Substitutions in a nanobody designed against HypA

The target is the hydrogenase maturation factor HypA from the Bacteroidota/Chlorobiota group. Every structure and binding outcome here is a computed prediction, and none comes from an experiment.

Target sequence: MHELSIAEQILDIANEYSERENVKAVQEIELEIGSLSGIEVDALTFALDVVTKNTVLHNAKVTIIDVPARARCESCSHEFLLEDFFSPCPECGAFQTETIQGQELRVKSLIVNDG

Starting nanobody: QVQLVESGGGVVQPGRSLRLSCAASGFTSSFYAMGWYRQAPGKQRELVARILSRGGSTNYADSVKGRFTISRDNSKNTMYLQMNSLKPEDTAVYYCAASEDLFTILDYDYWGQGTQVTVSS

The two are predicted to dock like this:
Amino acid sequence: MHELSIAEQILDIANEYSERENVKAVQEIELEIGSLSGIEVDALTFALDVVTKNTVLHNAKVTIIDVPARARCESCSHEFLLEDFFSPCPECGAFQTETIQGQELRVKSLIVNDG
Amino acid sequence: QVQLVESGGGVVQPGRSLRLSCAASGFTSSFYAMGWYRQAPGKQRELVARILSRGGSTNYADSVKGRFTISRDNSKNTMYLQMNSLKPEDTAVYYCAASEDLFTILDYDYWGQGTQVTVSS
């Protein structure tokens, strides 16, 4: 259900873009999805396959770019990968860290014919 | 700088209505995407309703379909959420959000401070 709503929003974005640019079909769509976004990628992929039939996204290649979570330590500025939400800095041990990526959920690009 | 200010929240009984407003300032042209999000205590922030500026396309969470209506008055740079048939589970802080980028789904550029909606008998 959550992923179905996201898939419908992606289709709405593609429809708005296609109407603005007079595009009949999209060849490829790239999505950026962070590992901390809460999105189940397999479920989203299935939902997209269902909702895009007979739309501007029909037969579009869907590329999902996984964005791994990363944080920056506020004490020593070391950047590191997050596997869990509450990891201390591996360099200095401080718990004061800022998540700098991994929460993305967006359309990165739409590829269309010039036609 | 763009600023978003919510208003219209309050305490109401189940079955009643509220209308939320989101006024934008520092805005020189239409946002491509605007939306209402809500967060109940101890829960993740979730989409309530989204509206795209050019086509008027709307998207609603299943839990509010048929009860809530999102709309926008471009002449006043204001977005509205008409909330009918309110239920206790609608209790949350409601945030407005806006993006100048059509392609944003959840990571909006601008957020308001939130307005409390409480539905209780």

The starting design has no reliably predicted position on HypA, so no contacts can be assigned to it. It is the initial running best, and each mutant is built from and compared with the running best of the moment. Residues are numbered sequentially along each chain, not by an antibody scheme.

1. Tyrosine in place of Leu106, in the binder's CDR3, ranks about the same as the start. The nanobody's placement is uncertain with either residue, so there are no contacts to interpret. The substitution is not kept.

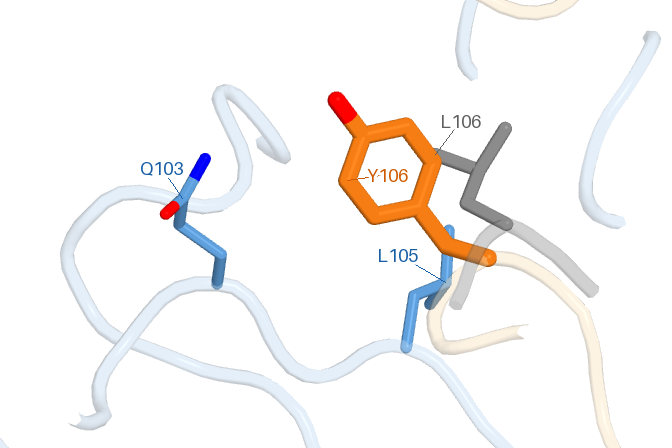
Tyrosine in place of Leu106, with the old side chain in gray, the new one in orange, and target residues Gln103 and Leu105 in blue. These views use one predicted model apiece and draw its polar contacts as dashes; only those that persist from model to model count as bonds in the text.

2. Serine in place of Asn59, in CDR2, makes little difference to the calculation. Shortening this polar side chain still yields no dependable arrangement of the complex, and the start remains the running best.

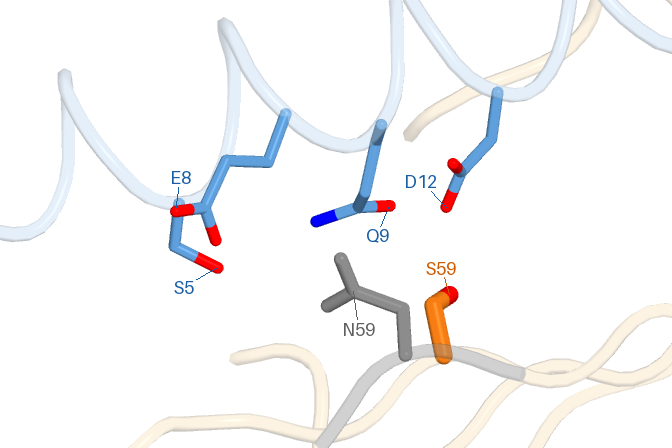
Serine in place of Asn59, with target residues Ser5, Glu8, Gln9 and Asp12.

3. Tyrosine in place of Leu106 together with proline in place of Asp107, both in CDR3, far outperforms the start in silico. The nanobody now takes a defined position. Its Tyr106 rests against target Gln103 and hydrogen-bonds, backbone to backbone, with Leu105 in a target strand, while its Pro107 lies against target Glu104. Proline restricts the backbone and removes a negative charge, so it may shape the loop or avoid repulsion from that glutamate. Tyrosine alone is not enough, but proline is never tested alone, so the gain could belong to proline or to the pair. Both are carried forward.

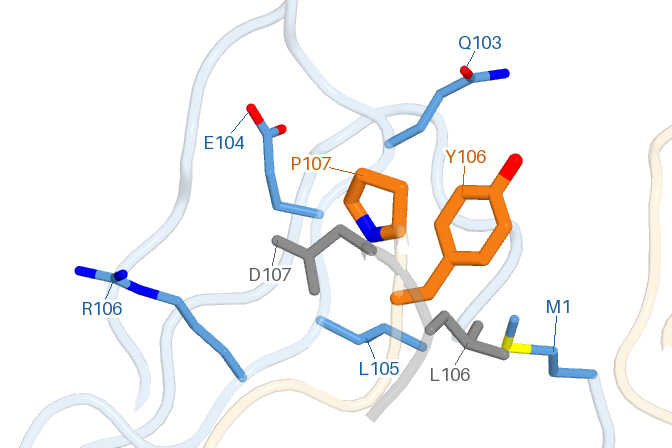
Tyrosine in place of Leu106 and proline in place of Asp107, with target residues Met1, Gln103, Glu104, Leu105 and Arg106.

4. With lysine in place of Gly55, in CDR2, the modelled interaction gets stronger. The glycine only grazes target Glu16, whereas the lysine lies against Glu19 on the target's helix and forms a salt bridge with it. Elsewhere, binder Gln44 loses its hydrogen bond to the backbone of target Leu36, binder Ser57 loses its hydrogen bond to target Asp12, and binder Arg50 no longer rests on target Gln9. A long, positive side chain on this acidic surface appears to outweigh those losses. This mutant becomes the running best.

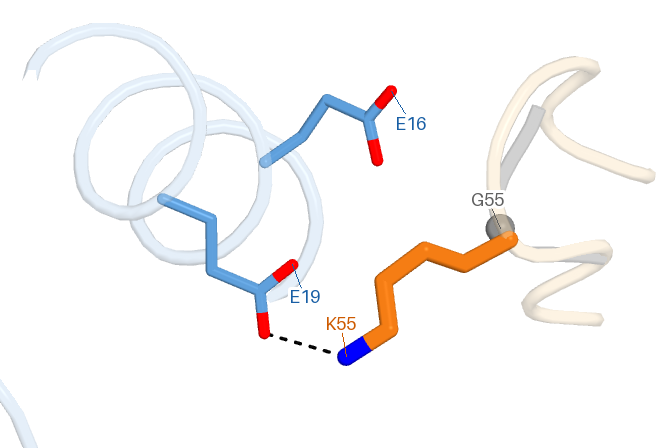
Lysine in place of Gly55, with target residues Glu16 and Glu19.

5. Glutamate in place of Tyr32, in CDR1, is predicted to boost binding. The tyrosine hardly reaches target Arg20, but the glutamate forms a salt bridge with it. The gain probably comes from matching a positive spot on an otherwise largely acidic helix face. Glu32 joins the running best.

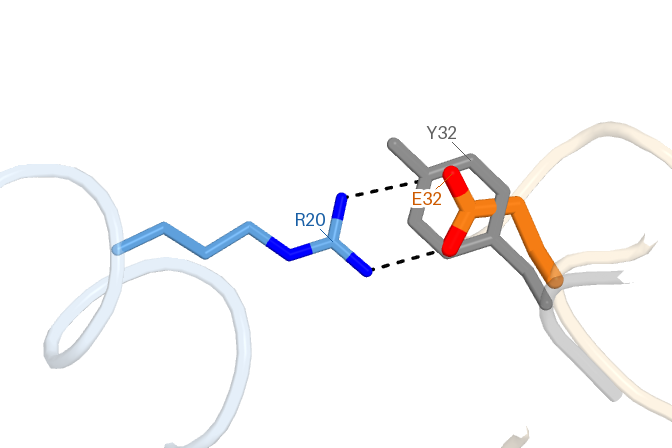
Glutamate in place of Tyr32, with target residue Arg20.

6. Valine in place of Thr104, in CDR3, leaves the ranking essentially unchanged. Both residues only brush target Leu105 and Arg106, so exchanging a hydroxyl for a methyl group seems to matter little. A new contact between binder Asp62 and target Met1 brings no evident benefit, and threonine stays.

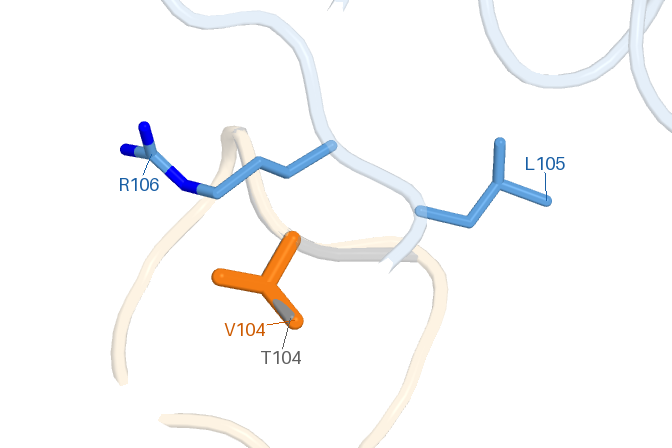
Valine in place of Thr104, with target residues Leu105 and Arg106.

7. Tyrosine in place of Leu102, in CDR3, ranks worse. Leucine sits against target Glu16 and Tyr17, and the larger ring also reaches target Ile13 and Arg20. Binder Leu47 and Asn59 gain contact with target Gln9 and Glu8, respectively. However, the salt bridges from binder Arg50 to target Asp12 and from binder Asp101 to target Arg106 disappear. Binder Leu52 also leaves target Asp12, and binder Asp62 approaches the similarly charged target Glu8. The added bulk may shift the whole binder, gaining local contact at the expense of charge pairing. Leucine is retained.

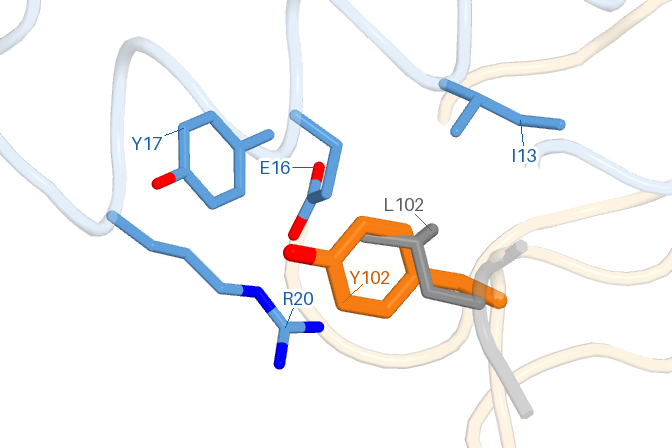
Tyrosine in place of Leu102, with target residues Ile13, Glu16, Tyr17 and Arg20.

8. Lysine in place of Leu102 is strongly disfavored by the calculation. The leucine's contact with target Glu16 and Tyr17 gives way to a positive charge near target Arg20. Next door, binder Phe103 loses its hold on target Tyr17 and Leu110. As in the previous mutant, binder Leu52 leaves target Asp12, binder Leu47 meets target Gln9, and binder Asp62 nears target Glu8. Repulsion and disrupted hydrophobic packing plausibly combine here, and the mutant is discarded.

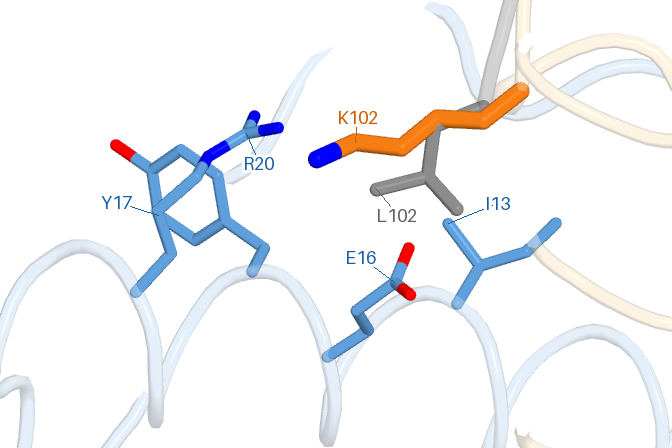
Lysine in place of Leu102, with target residues Ile13, Glu16, Tyr17 and Arg20.

9. Aspartate in place of Glu100, in CDR3, performs on a par with the running best in silico. The side chain shortens but keeps its charge, and neither version touches HypA consistently, which likely explains the tie. Glu100 stays.

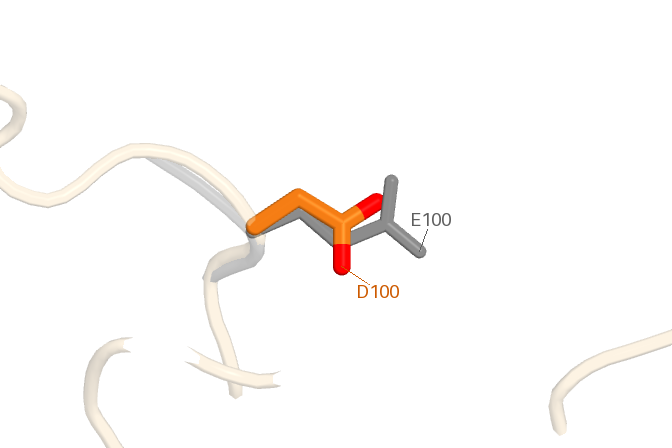
Aspartate in place of Glu100, with no target residue near enough to be drawn.

10. Threonine in place of Ser53, in CDR2, is neither favored nor disfavored. Neither residue makes lasting contact with the target, so the extra methyl group apparently has nothing to engage. The substitution is not carried forward.

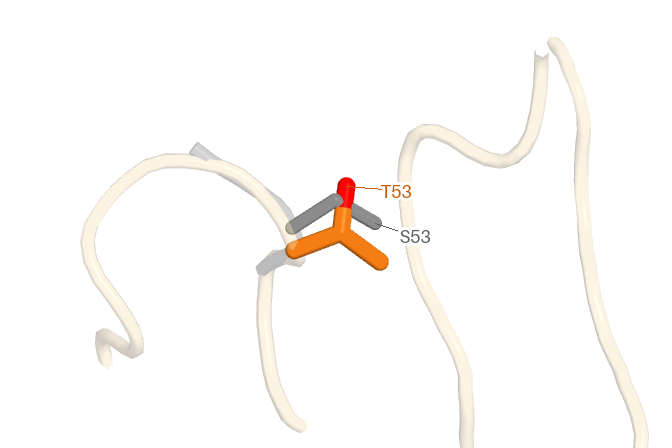
Threonine in place of Ser53, with no target residue close enough to appear.

11. With leucine in place of Ile105, in CDR3, the modelled interaction holds steady. Both isomers nestle against target Gln9, Ile13 and Leu105 and keep the backbone hydrogen bond to target Leu105. The new side chain trades target Ile6 for target Arg106, and binder Leu47 picks up target Gln9. This site between helix and strand seems to accept either hydrophobic shape. The running best keeps isoleucine.

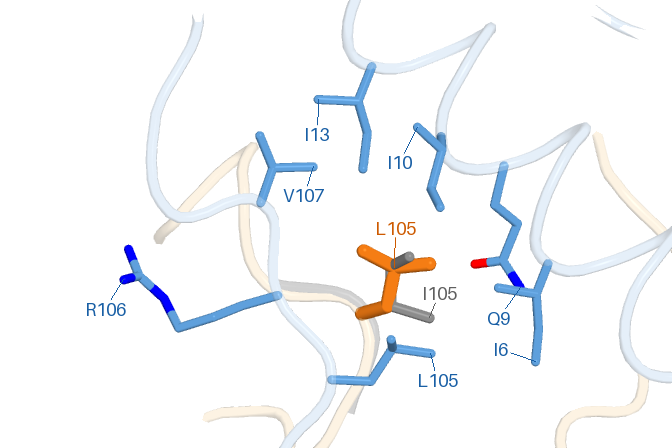
Leucine in place of Ile105, with target residues Ile6, Gln9, Ile10, Ile13, Leu105, Arg106 and Val107.

12. Asparagine in place of Thr104, in CDR3, ranks level with the running best and is not adopted. Like threonine and valine, it only skims target Leu105 and Arg106. This side chain appears to contribute little, even though both its neighbors are closely engaged.

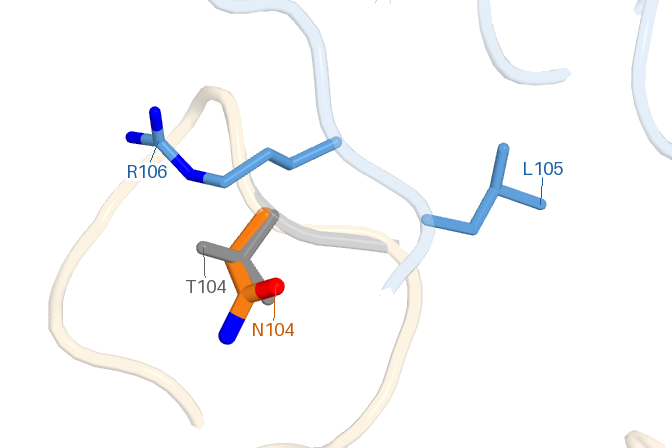
Asparagine in place of Thr104, with target residues Leu105 and Arg106.

13. Aspartate in place of Glu32, in CDR1, together with valine in place of Tyr106, in CDR3, underperforms by a wide margin in silico. Binder Asp32 keeps the salt bridge to target Arg20 but also sits near the negative target Glu16. Binder Val106 keeps the backbone hydrogen bond to target Leu105 and leans on that residue, giving up the tyrosine's contact with target Gln103. Repulsion, loss of the ring or both could be responsible, since neither substitution is tested separately. Both are dropped.

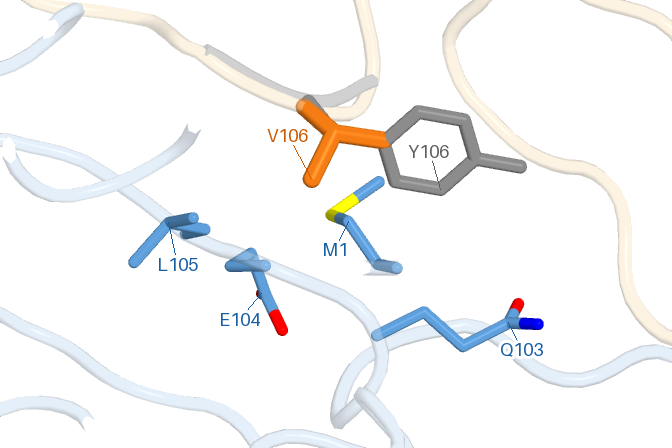
Valine in place of Tyr106, with target residues Met1, Gln103, Glu104 and Leu105.

14. Threonine in place of Glu32 is predicted to diminish binding. The short, neutral side chain loses the salt bridge to target Arg20 and finds no stable contact to replace it. Binder Arg54 is no longer close to that like-charged arginine, but any relief appears too small to compensate. This supports the salt bridge as the reason for the earlier gain from Glu32, which stays.

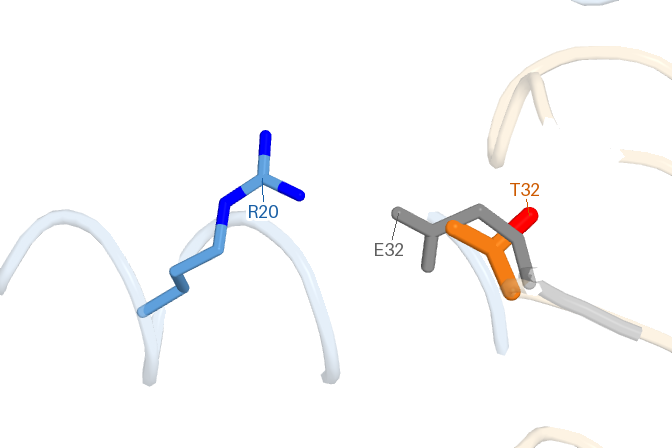
Threonine in place of Glu32, with target residue Arg20.

15. Serine in place of Arg54, in CDR2, leaves predicted binding about where it is. Arginine lies across target Glu16 and Arg20, bringing its positive charge near the latter, whereas serine simply hydrogen-bonds to target Glu16. The lost packing may be balanced by the new bond and reduced repulsion. The running best is unchanged.

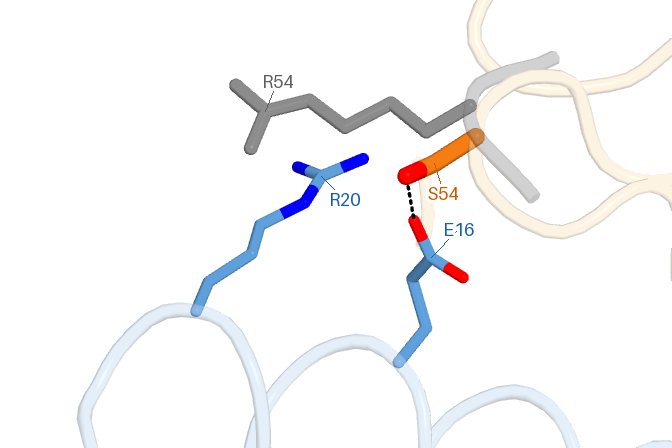
Serine in place of Arg54, with target residues Glu16 and Arg20.

16. With leucine in place of Arg50, in CDR2, the modelled interaction gets much weaker. Arginine presses against target Asp12 and forms a salt bridge with it, while leucine touches target Gln9 instead. A shorter, uncharged side chain apparently cannot make up for that pairing, so arginine is retained.

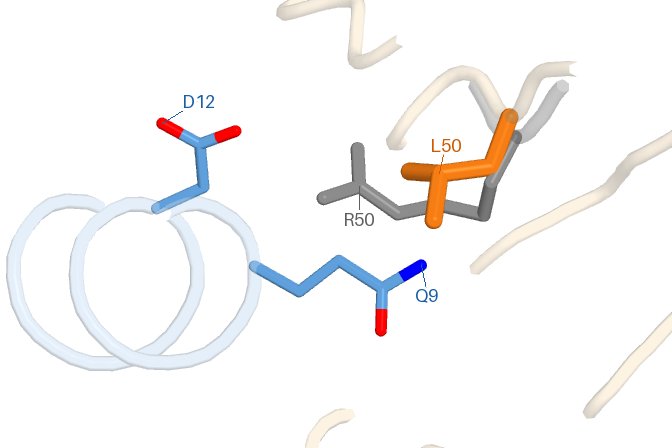
Leucine in place of Arg50, with target residues Gln9 and Asp12.

The overall best is mutant 5, which carries glutamate in place of Tyr32, lysine in place of Gly55, tyrosine in place of Leu106 and proline in place of Asp107. It ranks far better than the start, and its interface is predicted with confidence.

Final nanobody: QVQLVESGGGVVQPGRSLRLSCAASGFTSSFEAMGWYRQAPGKQRELVARILSRKGSTNYADSVKGRFTISRDNSKNTMYLQMNSLKPEDTAVYYCAASEDLFTIYPYDYWGQGTQVTVSS

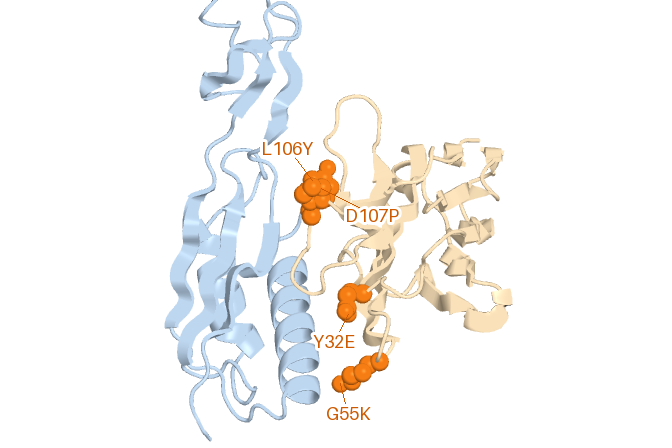
The whole final complex, with the target in pale blue, the binder in pale orange, and the side chains that differ from the start as orange spheres.

The predictions favor a CDR3 that runs along HypA's strand, with backbone hydrogen bonds to target Leu105 and Val107, and sets hydrophobic side chains against the adjacent helix. Binder Phe103 covers target Ile13, Tyr17, Val107 and Leu110. Binder position 105 accepts isoleucine or leucine, while position 102 prefers leucine to a bulkier tyrosine or a charged lysine. Binder Tyr106 and Pro107 are best kept together, since the defined placement arrives with that pair.

Along the helix, the calculations favor opposite charges matched residue by residue: binder Arg50 with target Asp12, binder Lys55 with target Glu19, and binder Glu32 with target Arg20. The model also shows salt bridges from binder Lys65 to target Glu8 and from binder Asp101 to target Arg106, and hydrogen bonds from binder Asn59 and the Tyr60 backbone to target Ser5, though their contributions are not isolated.

The substitutions tried at binder positions 53, 54, 100 and 104 make little predicted difference. What the predictions advise against is removing the charge at binder position 32 or 50, adding bulk or positive charge at 102, and combining aspartate at 32 with valine at 106.